Reading the interface of a minibinder against a GatB/YqeY domain

The starting design is a helical minibinder of 74 residues that lays its first and third helices against a largely helical face of its target, a GatB/YqeY domain-containing protein. All structures and binding outcomes here are computed estimates, and none has been measured.

Target sequence: MTTLKEQLRTDLTAAMKSRDELVKATLRLTLTAIGNAEVSGTSARELSDDEVLTVITKESKKRAESAEAFAAAGRDEQAAQERAEAEVLARYLPTQLSDDEVDALARQAVADVTAETGEQPGPRQMGQVMKKANAAAEGRAEGGRIAAAVKKQLVG

Starting design: GLSPGDRAVEKAERRQMKDLLQQAEYFARLLRKKPSGNQAVVREVSEIEAQIKEMIRNGDPRAEPLLDFFESLL

Structure prediction before any mutation:
Amino acid sequence: MTTLKEQLRTDLTAAMKSRDELVKATLRLTLTAIGNAEVSGTSARELSDDEVLTVITKESKKRAESAEAFAAAGRDEQAAQERAEAEVLARYLPTQLSDDEVDALARQAVADVTAETGEQPGPRQMGQVMKKANAAAEGRAEGGRIAAAVKKQLVG
Amino acid sequence: GLSPGDRAVEKAERRQMKDLLQQAEYFARLLRKKPSGNQAVVREVSEIEAQIKEMIRNGDPRAEPLLDFFESLL
């Protein structure tokens, strides 16, 4: 089966042939980030698909944050460009959970901790609840979304 | 001083520049590692890398076609 890194390279080649500058620039930067991670440790290595997904997630988040900054400053064209790049990367990520699904995971994580401890968790137990919620999400929701949902459950 | 919104924009622009600098460094590293390279080729790649990075720092649009050229040699 084709690795995720191989899929990114195939798609980059296709974008170069079709002159899709958005996809070309986005994937080139992402493959650069992957390549740098492969040589950053004590010895060179090849990233697994899970590690490549982590890089793609970070690259998408960086662009979403830049888009928010540009939009807040009225820089709408720059914001749109950053969002478009983040959307290119989102195509490689697992299908993301909806807001309702994230809320349900947070509620279930609270219920699981309650069953284990015999009492409703408070903010002190956020770490315990987050551990369960993150495991249940299986990488289909960004951690900040999960944290916000859990915090909402714990403080009201 | 800069407003909080201006600081966020500056951070985003600095992130964009850092990504491009890292791209130039990565391409240059790969080019220097090619088996067909000799000392003269390695020196030329390093000199072009430095030029690309200076163009990136200055916002010079000529950096992009040189990055494309570097990539085409891989």

On the binder's first helix, V9, A12, E13 and Q16 gather around target F70, while R15 and D19 form salt bridges nearby. Farther along, binder Q23, Y26 and F27 cover the target's stretch from R28 to G35. The third helix presents D68 and E71 to the positive patch of target K24 and R28. Each mutant is made from the best design so far, the incumbent, and its substitutions carry forward only if it does better.

Would Q16Y with F27Y make this binder worse or better at binding? Far worse, by prediction. In the incumbent, Q16 lies against target F70 and hydrogen-bonds to target E82, while F27 rests on target R28. The mutant cannot be placed reliably on the target, so its contacts are unknown, and neither tyrosine can be blamed alone.

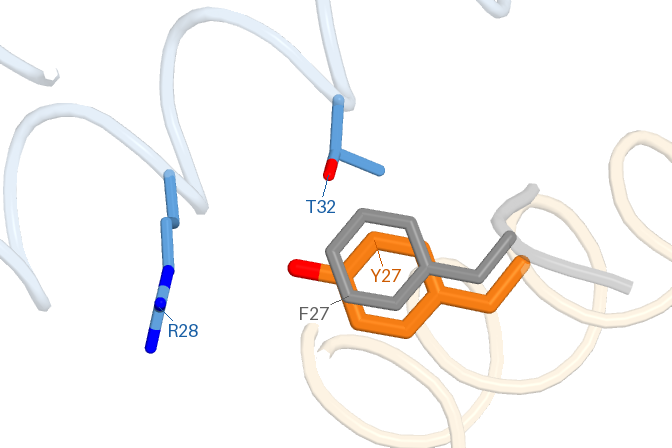
F27Y beside target R28 and T32, with the old side chain gray, the new one orange and the target's residues blue. These views use one predicted model apiece and draw its polar contacts as dashes; the discussion ignores those that don't recur across predictions.

Does A12E with Q23W leave affinity intact? No, predicted affinity drops steeply. The small A12 fits against target S66 and F70, and Q23 meets target R28, L29 and T32. Larger side chains may crowd either site, but this is only a guess, since the mutant has no dependable modelled position.

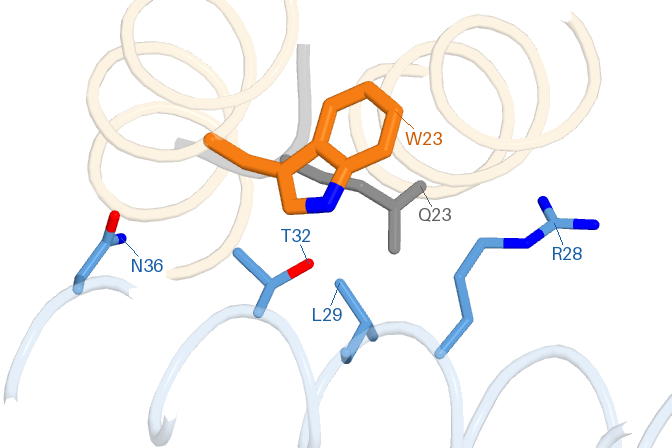
Q23W, with the mutant laid onto the earlier design's pose, among target R28, L29, T32 and N36.

Does Q23A with E71D reduce binding? No, modelled binding holds, and the incumbent stays. Alanine keeps only target T32 of the glutamine's partners. The shorter acid at position 71 gives up the salt bridge to target R28 and touches target M16. Both changes may be harmless, or their effects may cancel.

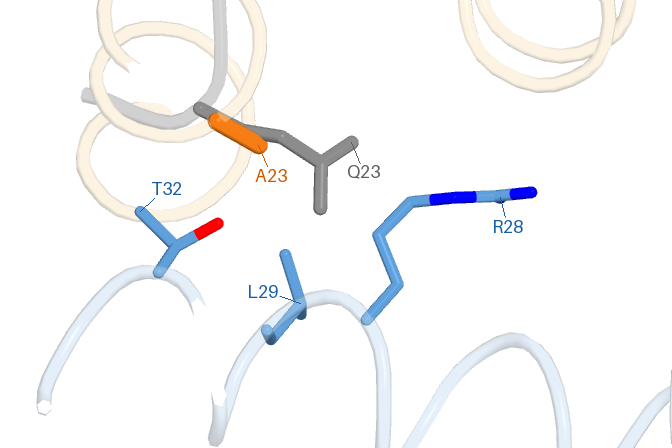
Q23A near target R28, L29 and T32.

Does the F27L mutant bind more tightly or more loosely than the incumbent? More loosely, in the prediction. The phenylalanine ring lies against target R28, whereas leucine finds no lasting partner. Binder E47 gains a salt bridge to that arginine, but in this design the exchange apparently does not pay.

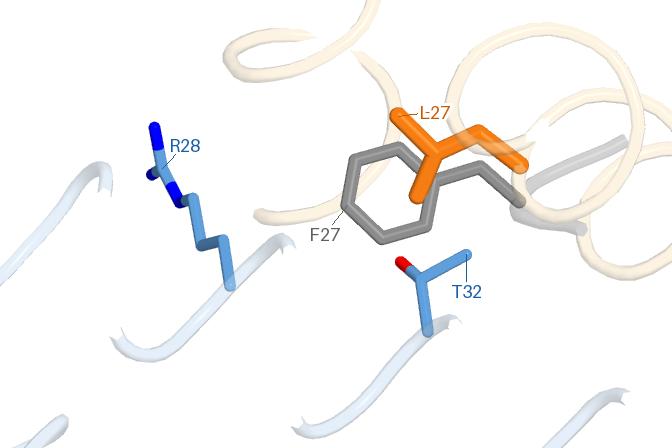
F27L beside target R28 and T32.

Is R15H better, worse or the same for binding? It is computed to be much worse. R15 leans on target K62, hydrogen-bonds to target S66 and forms a salt bridge with target E82. Histidine merely grazes K62. Shorter and mostly uncharged, it probably lacks both the reach and the charge that this site rewards.

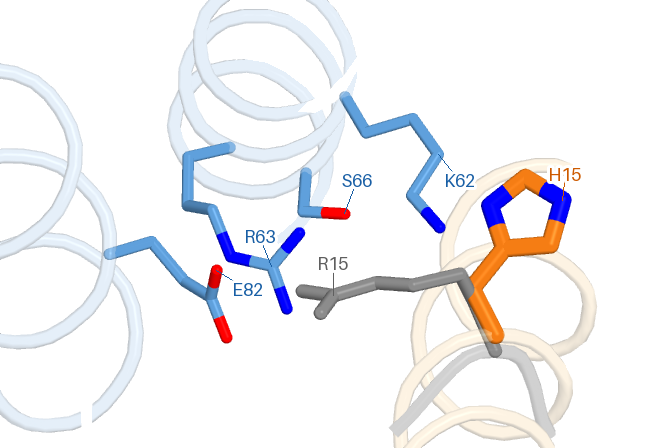
R15H among target K62, R63, S66 and E82.

Is Q16K expected to enhance or reduce affinity? It is expected to reduce it. Lysine stays against target F70 and replaces glutamine's hydrogen bond to target E82 with a salt bridge. These contacts do not explain the loss, a reminder that a new charge pair need not improve on a neutral hydrogen bond.

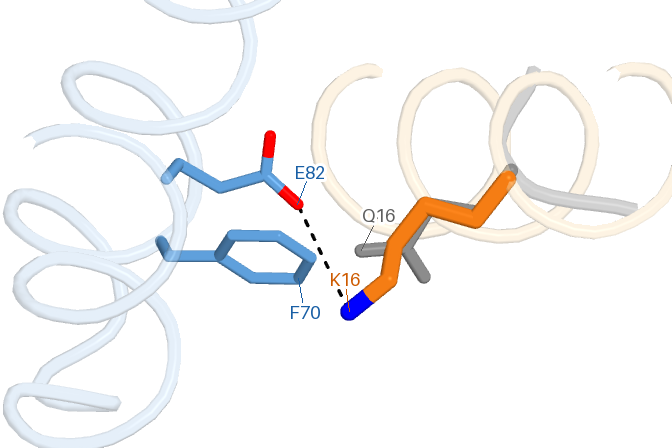
Q16K beside target F70 and E82.

Would A8W make binding worse or better? Neither, by prediction, so it is not kept. Alanine and tryptophan both just brush target A69. Position 8 seems to lie at the rim of the interface, where a large ring finds little to bury itself against.

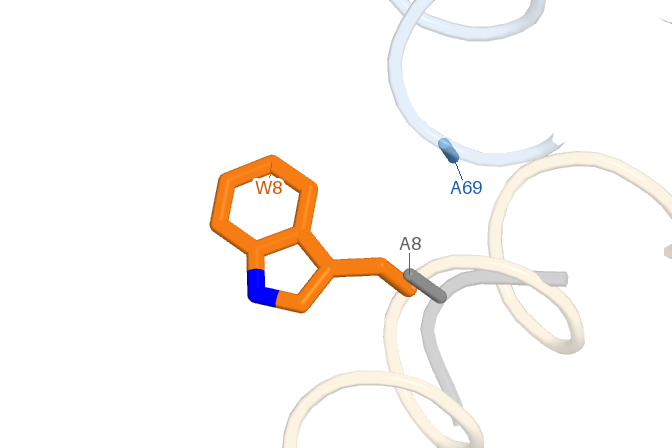
A8W next to target A69.

Does Q22D with P35F leave affinity unchanged? No, predicted affinity rises, and this mutant becomes the incumbent. Position 22 only skims target T32 and N36 before and after, and position 35 has no persistent target contact with either residue. The contacts leave the gain unexplained. The added negative charge might matter, as might replacing a helix proline, but the pair does not separate them.

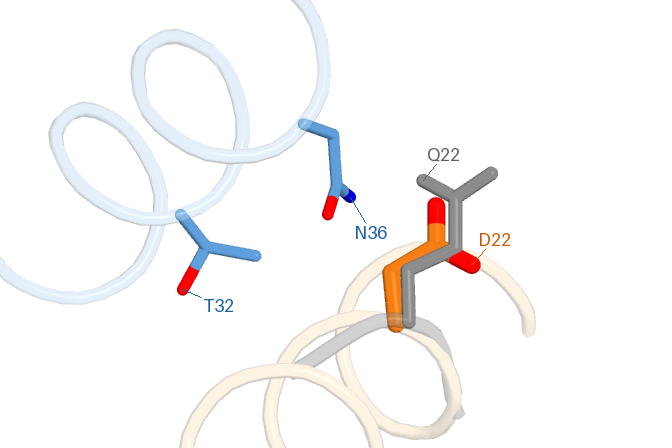
Q22D near target T32 and N36.

Does D19E with Y26W reduce binding? No, computed binding holds, and neither substitution is adopted. Glutamate keeps the salt bridge to target R63 but loses the one to target K62, along with contact with target L29. Tryptophan covers target T32 and G35, as tyrosine does, and extends to target V39, while binder R29 loses its hydrogen bond to target N36. Extra packing may offset the lost polar contacts.

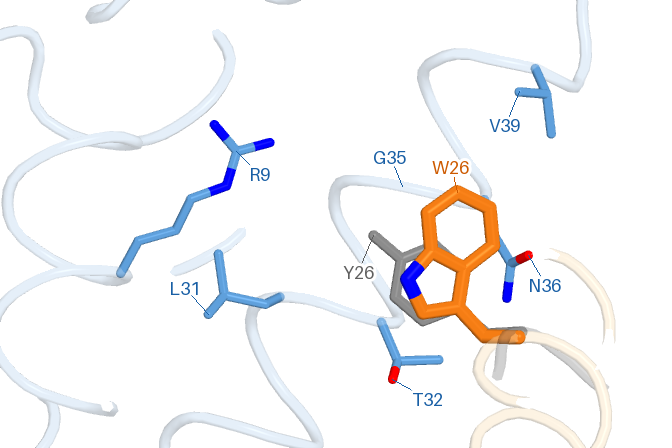
Y26W among target R9, L31, T32, G35, N36 and V39.

Does Q23A on its own give tighter or looser binding than the incumbent? Tighter, as modelled, and it carries forward. Glutamine here touches target L29, whereas alanine sits on target T32. Binder Y26 gains contact with target L31 and binder L67 with target R28, though D19 loses its bridge to target R63. A small, helix-favoring residue may let the surfaces settle together. The earlier tie involving Q23A included E71D and lacked Q22D and P35F, so either difference could matter.

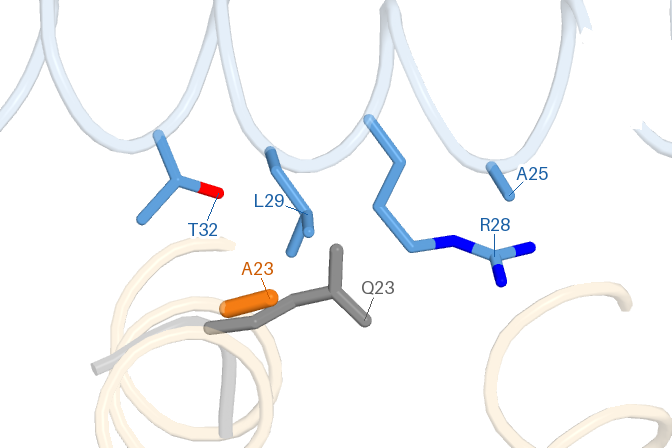
Q23A among target A25, R28, L29 and T32.

Is D22N better, worse or the same for binding? Worse, by prediction. Both side chains make only glancing contact with target T32 and N36, but binder L67 comes away from target R28 and D19 regains its bridge to target R63. Asparagine is close to aspartate in size, which suggests that the charge is useful, perhaps through longer-range attraction to the target's basic residues.

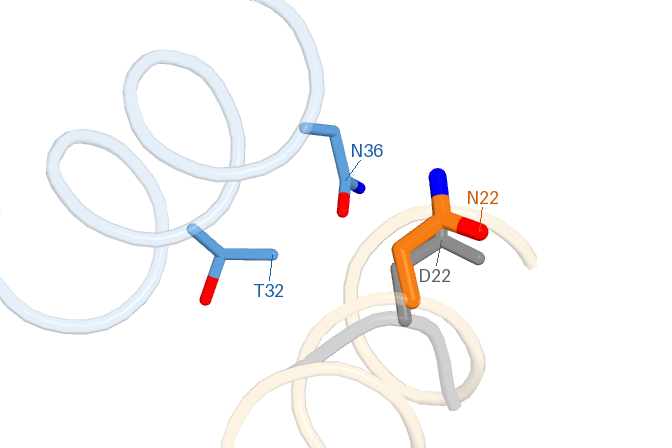
D22N beside target T32 and N36.

Should we expect D68E to enhance or reduce affinity? The expectation is a reduction. Both acids form salt bridges with target K24 and R28, but only aspartate also nestles against K24. The contacts of binder Y26 with target L31 and binder L67 with target R28 also go. The charge is unchanged, so the extra length may disturb the fit.

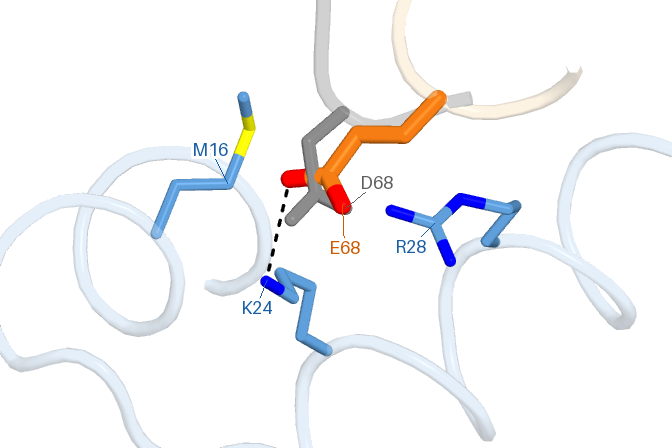
D68E near target M16, K24 and R28.

Would F27L make the present incumbent worse or better at binding? Better, in the prediction, and it is kept. Phenylalanine presses on target R28, while leucine hardly reaches it. Binder E71 stops lying against R28, keeps their salt bridge and gains contact with target L12, and Y26 leaves target L31. The same substitution hurts the starting design, so its value appears to depend on the changes since adopted, perhaps A23, one helical turn away.

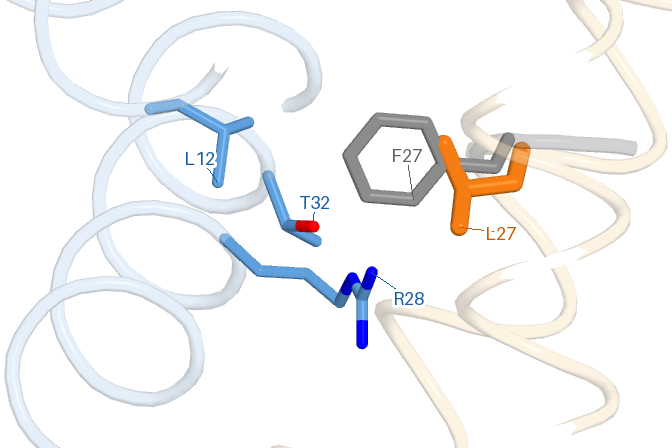
F27L among target L12, R28 and T32.

Does D19H leave affinity intact? No, computed affinity falls sharply. Histidine keeps the contact with target L29 but loses the salt bridge to target K62, and relief from the nearby negative charge of target E59 does not compensate. The earlier mutant containing D19E also loses K62 yet retains a bridge to target R63, so the need may be for an acid facing this basic pair.

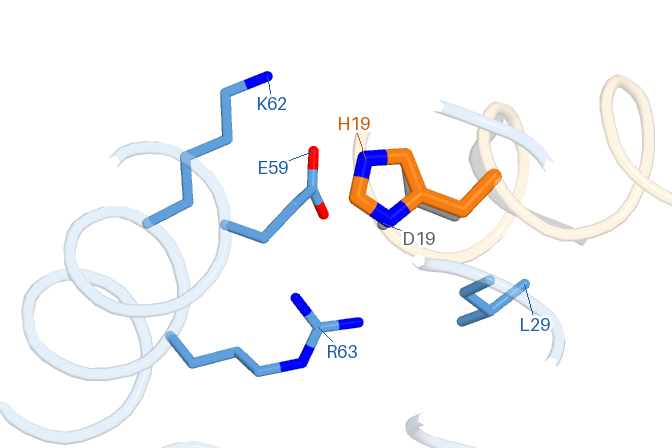
D19H among target L29, E59, K62 and R63.

Does S72R reduce binding? No, predicted binding holds. Serine scarcely meets target M16, while the longer arginine lies against it. This added contact on the third helix brings no clear benefit, and serine stays.

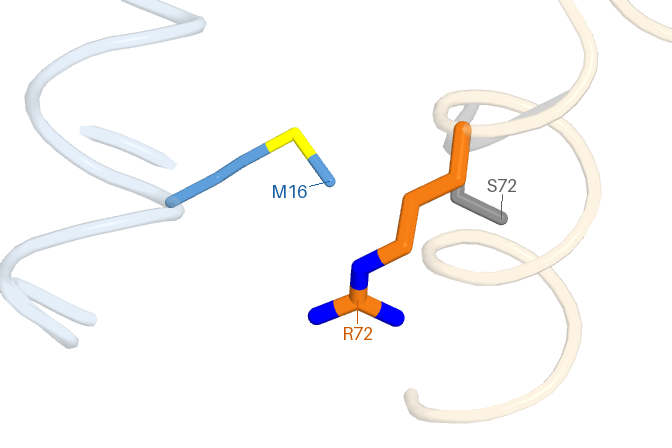
S72R next to target M16.

Does the mutant with A23M and E71P bind more tightly or more loosely? Far more loosely, as modelled. Methionine meets target R28 and L29 in place of T32. Proline touches target R28 but loses glutamate's salt bridge to it and its contacts with target L12 and M16. Renewed bulk at position 23 and a proline in the third helix are both plausible causes.

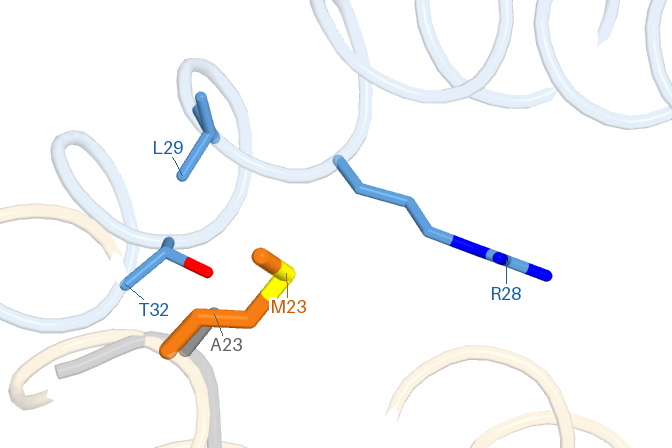
A23M near target R28, L29 and T32.

Is Y26T with E71Y better, worse or the same for binding? Much worse, by prediction. Threonine keeps target T32 but trades target G35 for N36. Tyrosine at position 71 contacts target L12, R28 and L31 but cannot form the salt bridge, and binder E64 loses its bridge to target K24. The missing ring, the missing acid or both could be responsible.

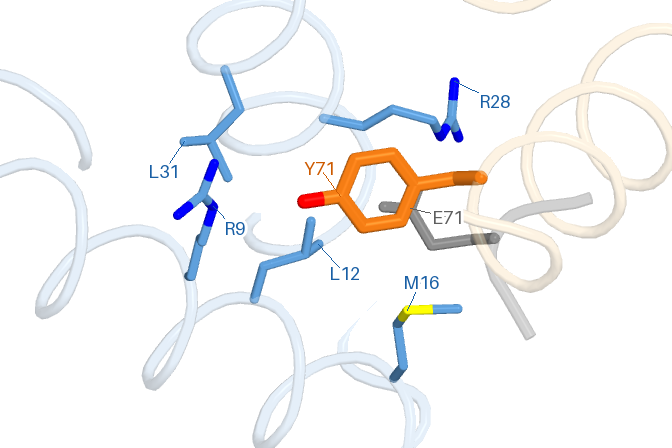
E71Y among target R9, L12, M16, R28 and L31.

Is E64D expected to enhance or reduce affinity? It is expected to do neither, and E64 remains. Either acid pairs with target K24 while sitting near the negative target E21. Aspartate adds a bridge to target R28, which may be worth little because binder D68 and E71 already engage that arginine.

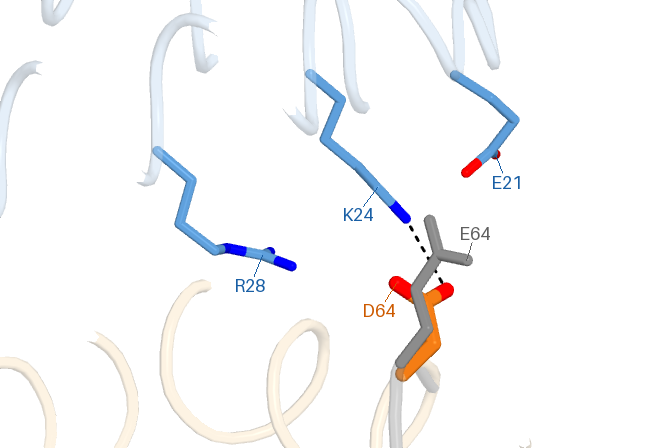
E64D beside target E21, K24 and R28.

Would Q16R with S36P make binding worse or better? Neither, as computed, so the incumbent stands. Arginine gives up glutamine's contact with target F70 and forms salt bridges with target E82 and E85, while approaching the positive target R63. These effects may balance, although the partner substitution clouds the reading. Position 36 lies in a loop and holds no stable target contact as serine or proline.

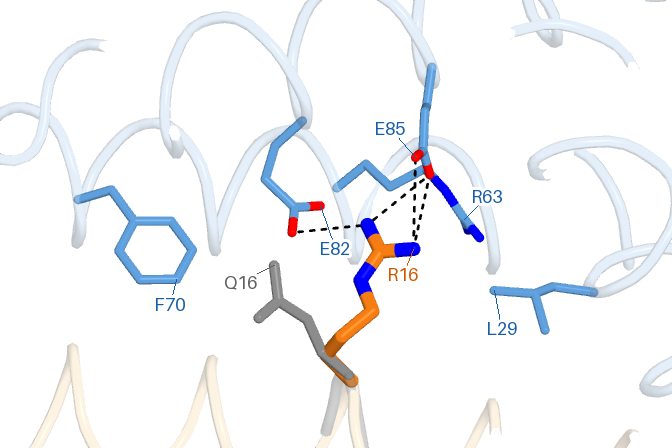
Q16R among target L29, R63, F70, E82 and E85.

The best design overall carries Q22D, Q23A, F27L and P35F. It is predicted to bind far better than the start, and its interface is modelled with confidence.

Final design: GLSPGDRAVEKAERRQMKDLLDAAEYLARLLRKKFSGNQAVVREVSEIEAQIKEMIRNGDPRAEPLLDFFESLL

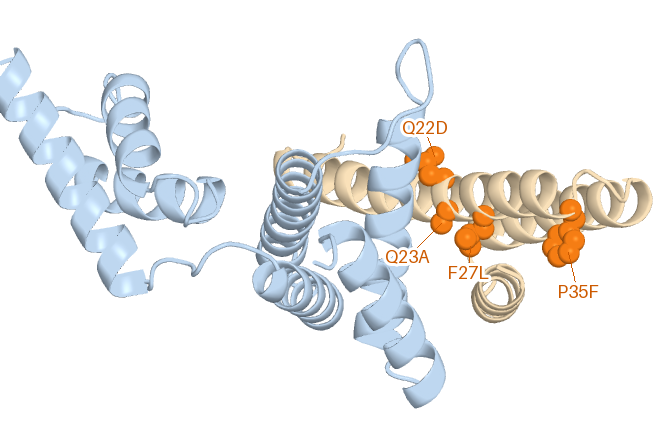
The whole final complex, with the target pale blue, the binder pale orange and the side chains that differ from the start as orange spheres.

Against this target, the predictions favor a first helix that surrounds target F70 with V9, a small A12, E13 and Q16, with E13 also pairing with target R75. The strongest single-substitution evidence supports arginine at binder position 15, reaching target S66 and E82, and an acid at 19, facing target K62 and R63. Histidine is a costly replacement for either, and glutamine does better than lysine at 16.

Farther along that helix, they favor aspartate at 22, alanine at 23 against target T32, and an aromatic ring at 26 over target T32 and G35. Leucine at 27 helps only with the other adopted substitutions present, and the contribution of F35 is never isolated.

On the third helix, they favor acids facing target K24 and R28: either acid at 64, the shorter aspartate at 68, and glutamate at 71, which also rests on target L12 and M16. Bulk at 12 or 23, tyrosine at 16 or 27, and loss of the ring at 26 or the acid at 71 all deserve caution, though each appears only in a double mutant. Added contacts at the rim earn little predicted benefit, and an extra salt bridge is no guarantee of a better design.